Student: The target is coenzyme PQQ synthesis protein D (PqqD).

Target sequence: MRPKRNPEVVWRVEEGMRELVWDRARKGEEYEDLAVLTLMIQGAIHQLNLVGAEVWTRINGINTAEKIAREVAALFETDPEEMERDVAQFLRDLGEKGWVILGASDASQGARWTTS

Starting minibinder: MSKVEKIVELVKEELKEEEERGEFYYNPFLVELSSEIREEIEKLGLSEEEVFEVFRKKRELMREISKRLKQ

In silico complex, binder last:
Amino acid sequence: MRPKRNPEVVWRVEEGMRELVWDRARKGEEYEDLAVLTLMIQGAIHQLNLVGAEVWTRINGINTAEKIAREVAALFETDPEEMERDVAQFLRDLGEKGWVILGASDASQGARWTTS
Amino acid sequence: MSKVEKIVELVKEELKEEEERGEFYYNPFLVELSSEIREEIEKLGLSEEEVFEVFRKKRELMREISKRLKQ
């Protein structure tokens, strides 16, 4: 599965917050409560912390869910099996919300999108 | 109580109900606000900065619940 962000979802990395929160993480300070990335969907604001932002930005139609989880687990030095479970659940939730296009969904509709 | 504190009390109540019903899930990435909370935010007229503080407090509360349940 190679998930892709729905291009209709508007999002931004909060300027300065990514670097600030990374600095906290490198110092061993608590960082999980701080928002790094904001999503605007259907007039509502949703927020991702640093770990969520690192996952979100890697959802590009090229990376597998497993690759995303391994890279993020390595960045934060966390258990890769736990991260893989968390990322898989997160991607399923985002797919149900329509914020992410899952590869299986694209495959089932591919004939309409391409002149194949 | 401040506007933020009023909203956070409502958030605490929602999380408590989720925990009691066995529906609590700690999302390690995403924080969302229920439609009821969003309606109250609009009613009280919270600024963008105050809304961001509500998100931060909700994540903090969710982490506290998650830690307690793992003990």

All structures and changes in binding here are predictions, not measurements.

Would the binder lose its grip with E32T?

Tutor: No, its predicted grip tightens greatly. On the binder's strand, threonine keeps glutamate's hydrogen bond and packing with target H46 but gives up a salt bridge to target K97. Binder L33 and R38 gain hydrogen bonds to the target backbone at I45 and G43, respectively. Threonine favors strands, so it may help the two backbones pair. E32T enters the baseline, the best design so far.

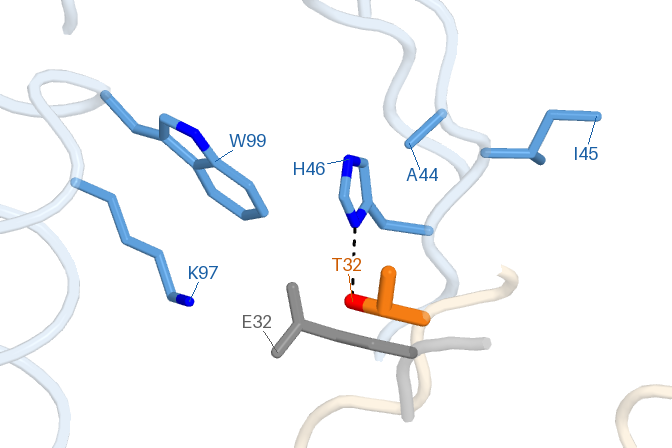
E32T near target H46 and K97, with the old side chain gray, the new one orange and target residues blue. Only one of the repeated predictions is pictured each time, with dashes for its possible hydrogen bonds; the text counts only contacts that most of the models share.

Student: Which binds more tightly, the E39K+E60K variant or that baseline?

Tutor: The variant is predicted to, and both edits carry forward. Binder position 39, in the second helix, has no stable target contact before or after, while position 60, in the third, only grazes target D33. Lysine may suit that acidic neighbor better, but neither edit can be credited alone.

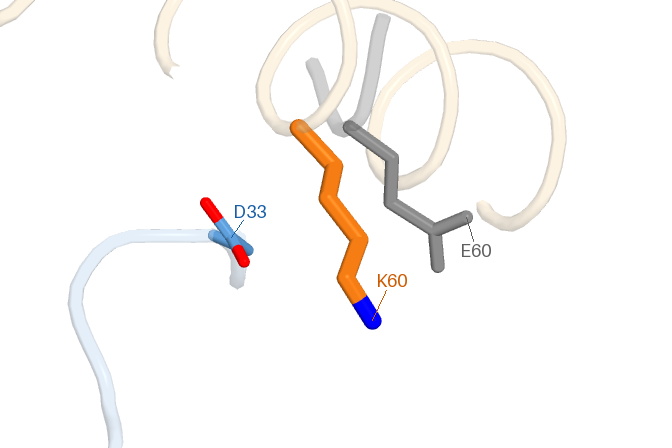
E60K beside target D33.

Student: Is N27W+F55H bad news for binding?

Tutor: Yes, predicted binding is much weaker. In the baseline, binder loop residue N27 brushes target F90 and D93, and binder F55, in the third helix, rests against target I45, H46 and Q47. The variant has no reliable placement, so added loop bulk, lost hydrophobic packing or both could be responsible.

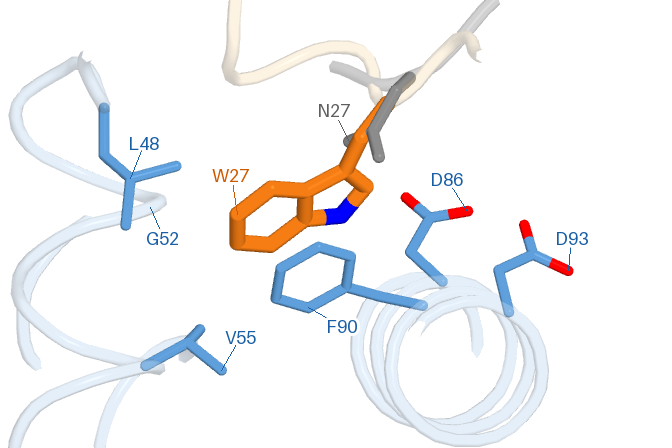
N27W near target D86, F90 and D93.

Student: Does binding survive V31I intact?

Tutor: No, it is predicted to weaken. Either strand residue pairs its backbone with target Q47, but binder Y25 and P28 lose their packing against target Q89 and D86, respectively. The extra bulk may slightly unsettle the neighboring loop.

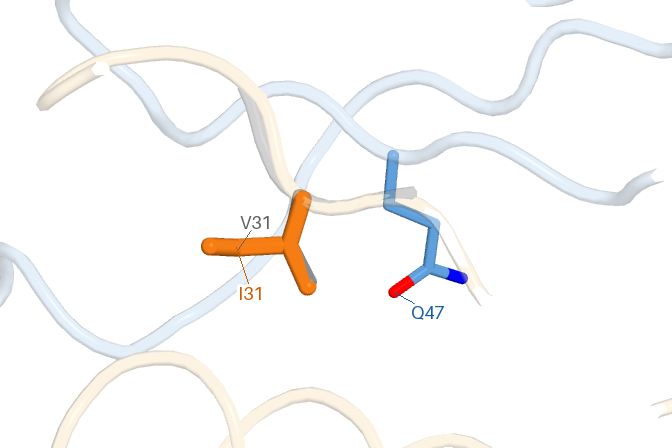
V31I beside target Q47.

Student: Would L30D loosen the binder's grip?

Tutor: Yes, the modelled grip loosens greatly. This strand leucine lies against target L48 and W99, whereas aspartate hydrogen-bonds to target H46. The binder shifts, and although its F29 gains packing, its L33 and R38 lose their hydrogen bonds to the target backbone. A charge probably fits poorly on this hydrophobic patch.

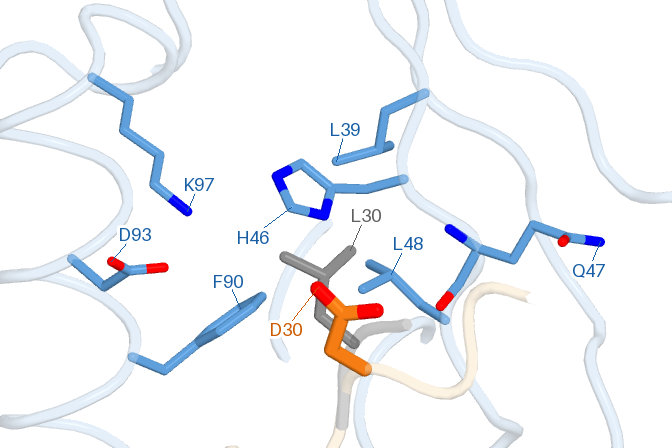
L30D among target H46, L48 and F90.

Student: Between F52S and the baseline, which holds the target more tightly?

Tutor: The baseline, by prediction. F52, in the binder's third helix, leans on target E14 and Q47, while serine makes no lasting contact. The ring seems to supply reach and surface that a small side chain lacks.

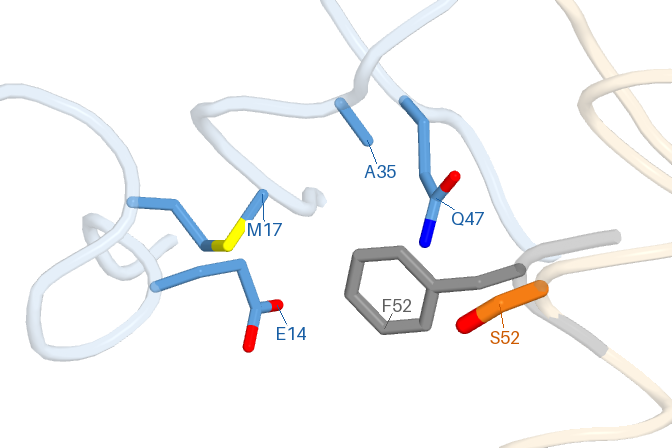
F52S near target E14, M17, A35 and Q47.

Student: Does L30I spell trouble for binding?

Tutor: Yes, computed binding is weaker. Isoleucine keeps leucine's contacts with target L48 and W99 and adds target H46 and F90, but binder P28 comes away from target D86. Branching nearer the backbone may alter how the strand sits. Touching more residues need not mean fitting better.

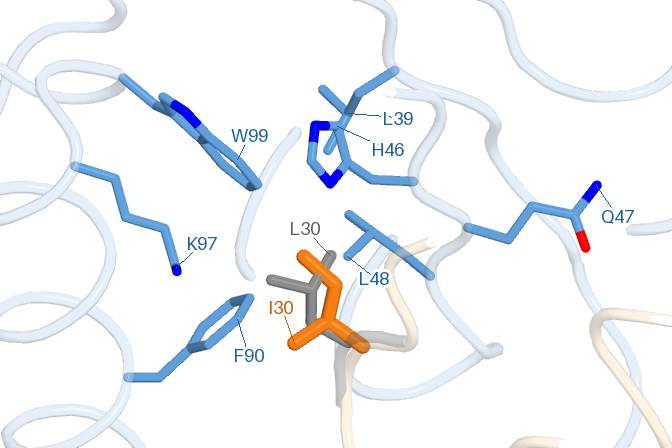
L30I among target H46, L48, F90 and W99.

Student: Does binding come through F29S+R59S unharmed?

Tutor: No, predicted binding falls sharply, and no dependable bound structure emerges. In the baseline, binder loop residue F29 pairs its backbone with target N49 and nestles against target V51, G52, D86 and F90. Binder R59, in the third helix, touches target D33 and N49 and hydrogen-bonds to the backbone of target Q47. This variant alone cannot tell us which edit matters.

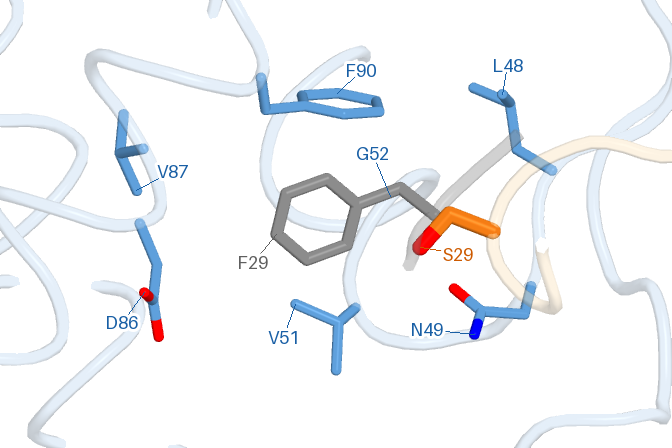
F29S near target N49, V51, G52, D86 and F90.

Student: Would the F52V variant lose grip on the target?

Tutor: Yes, a large loss is predicted. Valine gives up the ring's packing against target E14 and Q47 and merely skims target L34. Being hydrophobic is apparently not enough here, though the contacts do not explain why valine costs more than serine.

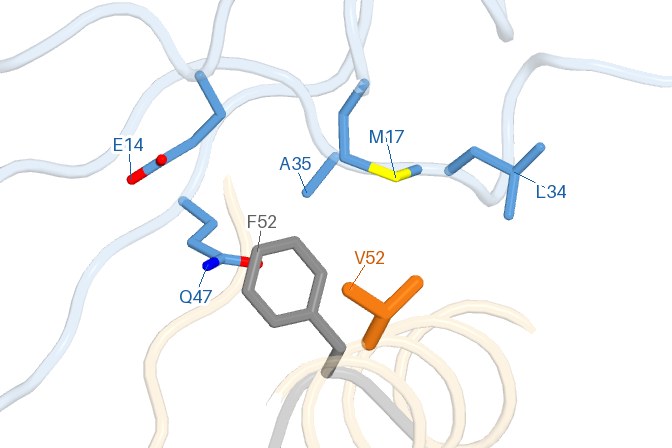
F52V near target E14, L34 and Q47.

Student: Compare E48H with the baseline: which binds more tightly?

Tutor: Neither; the predictions are about equal, so the baseline stays. Binder E48, in the third helix, sits near the like charge of target E14, and histidine only brushes target R12 and E14. Any relief from repulsion may be offset by binder P28 losing contact with target D86.

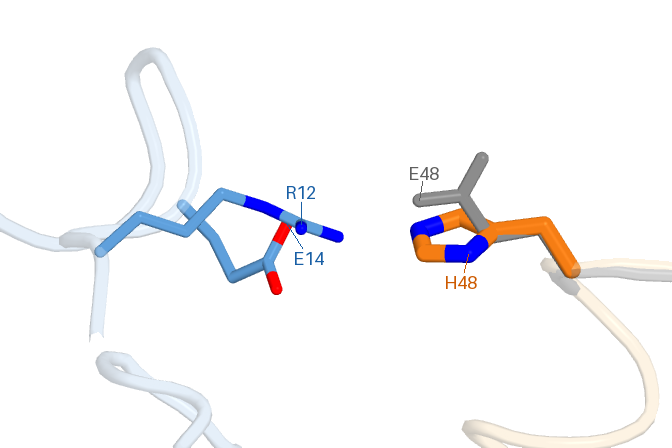
E48H beside target R12 and E14.

Student: Is R38Q+R59L bad for binding?

Tutor: Yes, very bad in the prediction, which cannot place the binder with confidence. Binder R38, in the second helix, normally touches target G43 and I45 and hydrogen-bonds to the G43 backbone. Leucine at binder position 59 cannot make arginine's side-chain hydrogen bond to target Q47. Two positive charges go at once, so their effects cannot be separated.

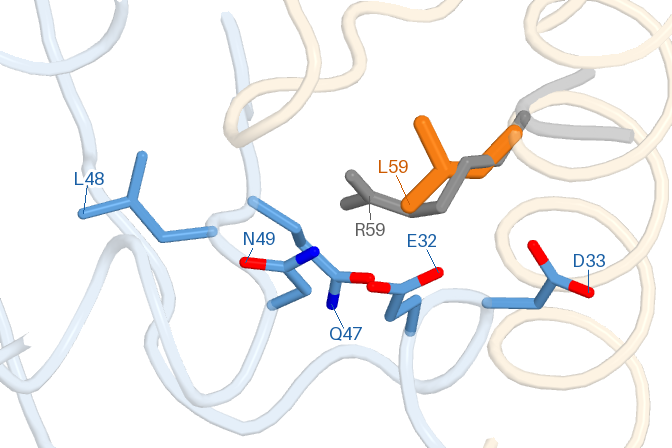
R59L near target D33, Q47 and N49.

Student: Does binding stay intact with L30S?

Tutor: No, it is expected to weaken greatly, and the bound arrangement becomes uncertain. Small, polar serine probably cannot replace the hydrophobic surface that leucine presents to target L48 and W99.

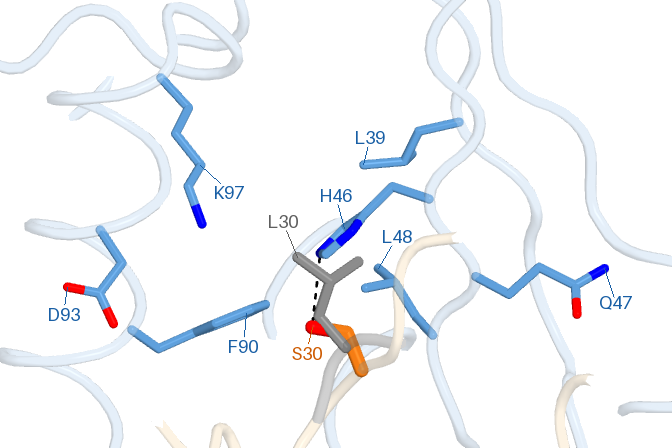
L30S among target H46, L48 and F90.

Student: Would the binder's hold slip with L30Y?

Tutor: Yes, its computed hold is far weaker. Tyrosine keeps target L48, trades target W99 for F90 and hydrogen-bonds to target D93. As with aspartate, binder F29 gains packing while binder L33 and R38 lose their hydrogen bonds to the target backbone. Accommodating the ring seems to disturb pairing further along the strand.

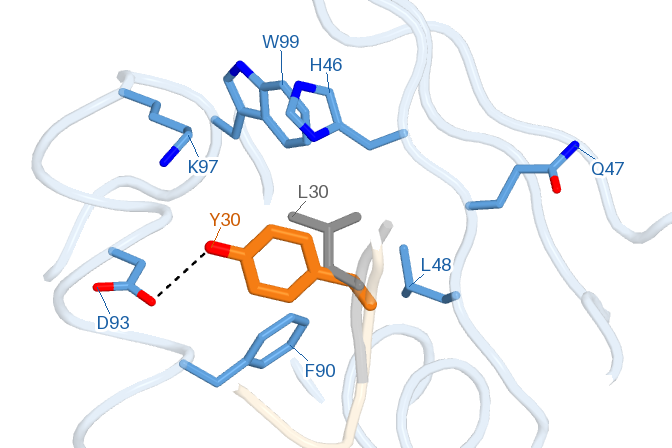
L30Y among target L48, F90, D93 and W99.

Student: Which is the tighter binder, V31Y or the baseline?

Tutor: The baseline, by a wide predicted margin. Valine pairs its backbone with target Q47, while the tyrosine variant has no trustworthy docked position. Together with V31I, this suggests little room for anything larger than valine.

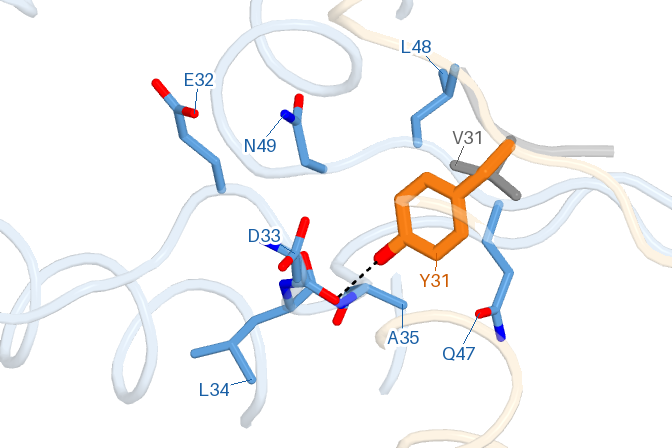
V31Y near target D33, A35, Q47 and N49.

Student: Is R59S on its own bad news?

Tutor: No, it is very good news for predicted binding, and it joins the baseline. Arginine touches target D33 and N49 and bonds to the backbone of target Q47; serine touches that same D33 and hydrogen-bonds to it. Binder F29 gains target M83 and V87, binder L30 trades target W99 for H46, and binder F55 leaves target I45 and H46. The shorter side chain may let the binder settle more snugly. This also points to F29S as the likely problem in F29S+R59S.

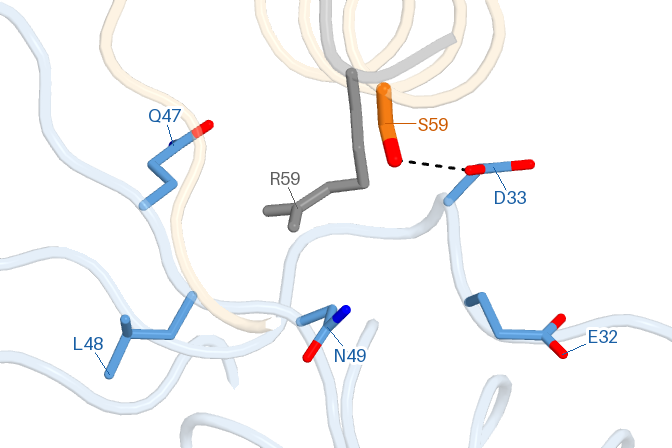
R59S near target D33, Q47 and N49.

Student: Does binding survive F55Y intact?

Tutor: No, modelled binding drops steeply. In the new baseline, binder F55 sits against target D33, L34, A35, Q47 and N49. Tyrosine retains only Q47 of these and adds a hydrogen bond to the backbone of target I45. Satisfying the hydroxyl may draw the ring out of its seat.

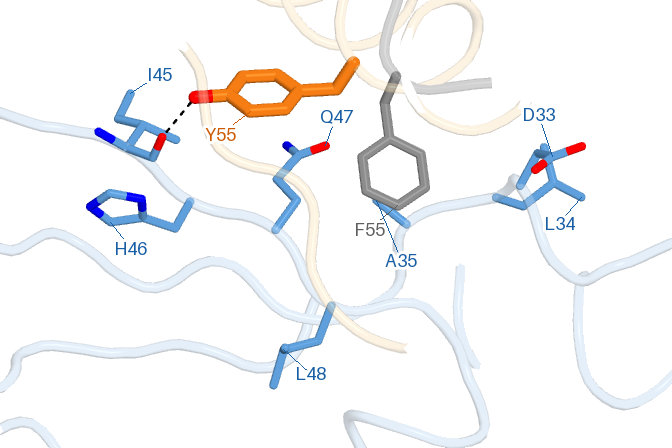
F55Y among target D33, L34, A35, I45 and Q47.

Student: Would P28R+K60N cost the binder grip?

Tutor: Yes, a great deal, according to the prediction. In the binder's loop, arginine keeps proline's backbone hydrogen bond to target N49 and contact with target D86, adding a salt bridge there and packing against target M83. Asparagine loses lysine's contact with target D33. The binder shifts, and the salt bridge its E48 now makes with target R12 breaks. Lost loop rigidity, lost charge on the helix or both may contribute.

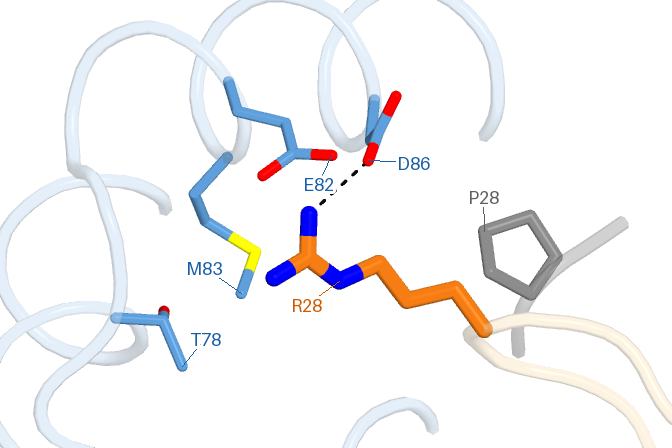
P28R near target M83 and D86.

Student: Set F29R against the baseline: which binds more tightly?

Tutor: The baseline is expected to. Arginine preserves backbone pairing with target N49 and packing against target V51, G52 and F90, and it forms a salt bridge with target D86. However, it loses target V55, M83 and V87. The charge pair apparently does not repay that hydrophobic contact.

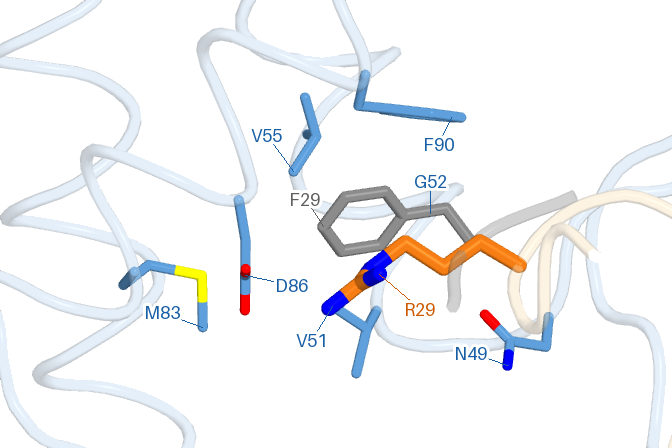
F29R among target V51, V55, M83, D86 and F90.

Student: Does L33F+S34M hurt binding?

Tutor: Yes, predicted binding suffers badly. Binder L33, on the strand, packs against target I45 and pairs with its backbone; phenylalanine touches target Q47 instead. In the adjoining loop, binder S34 grazes target A44, while methionine finds no steady partner. The binder moves, suggesting disrupted strand pairing, though neither edit can be singled out.

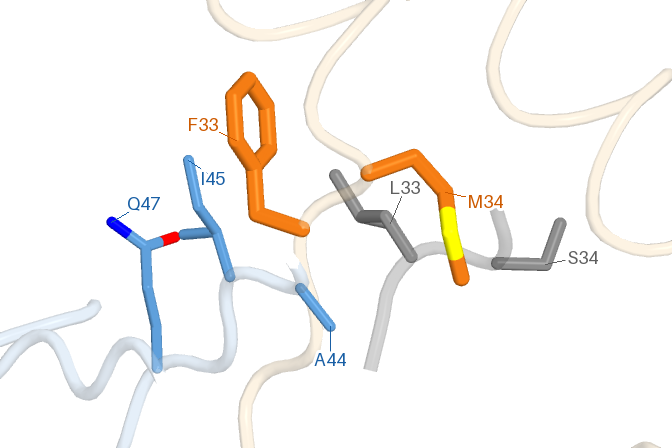
L33F+S34M near target A44, I45 and Q47.

Student: Which design is best overall?

Tutor: The one carrying E32T+E39K+R59S+E60K. It is predicted to bind far better than the start, and its interface is modelled with confidence.

Final sequence: MSKVEKIVELVKEELKEEEERGEFYYNPFLVTLSSEIRKEIEKLGLSEEEVFEVFRKKSKLMREISKRLKQ

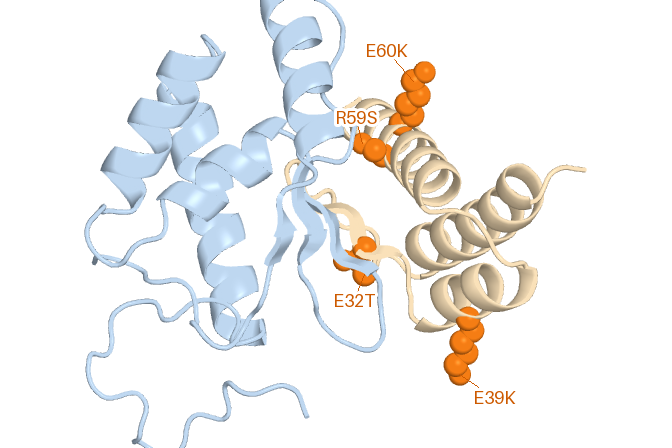
The final complex, with the target pale blue, the binder pale orange and side chains that differ from the start as orange spheres.

Student: What does this target want from a binder?

Tutor: The predictions favor a strand whose V31 and L33 pair with the target backbone at Q47 and I45. Along it, they prefer compact valine at 31, threonine at 32 against target H46, and leucine at 30 against target L48. Just before the strand, they favor phenylalanine at 29, filling the hydrophobic patch around target V51, V55, M83, V87 and F90.

On the binder's third helix, they favor phenylalanines at 52 and 55 beside target A35 and Q47, and a small, polar serine at 59 facing target D33. Lysines at binder positions 39 and 60 are supported only as a pair.

They argue against replacing binder L30, enlarging V31, shrinking F52, adding a hydroxyl to F55 or putting a charge in place of F29. A new hydrogen bond or salt bridge is generally a poor trade in these predictions when it costs strand pairing or a well-seated ring.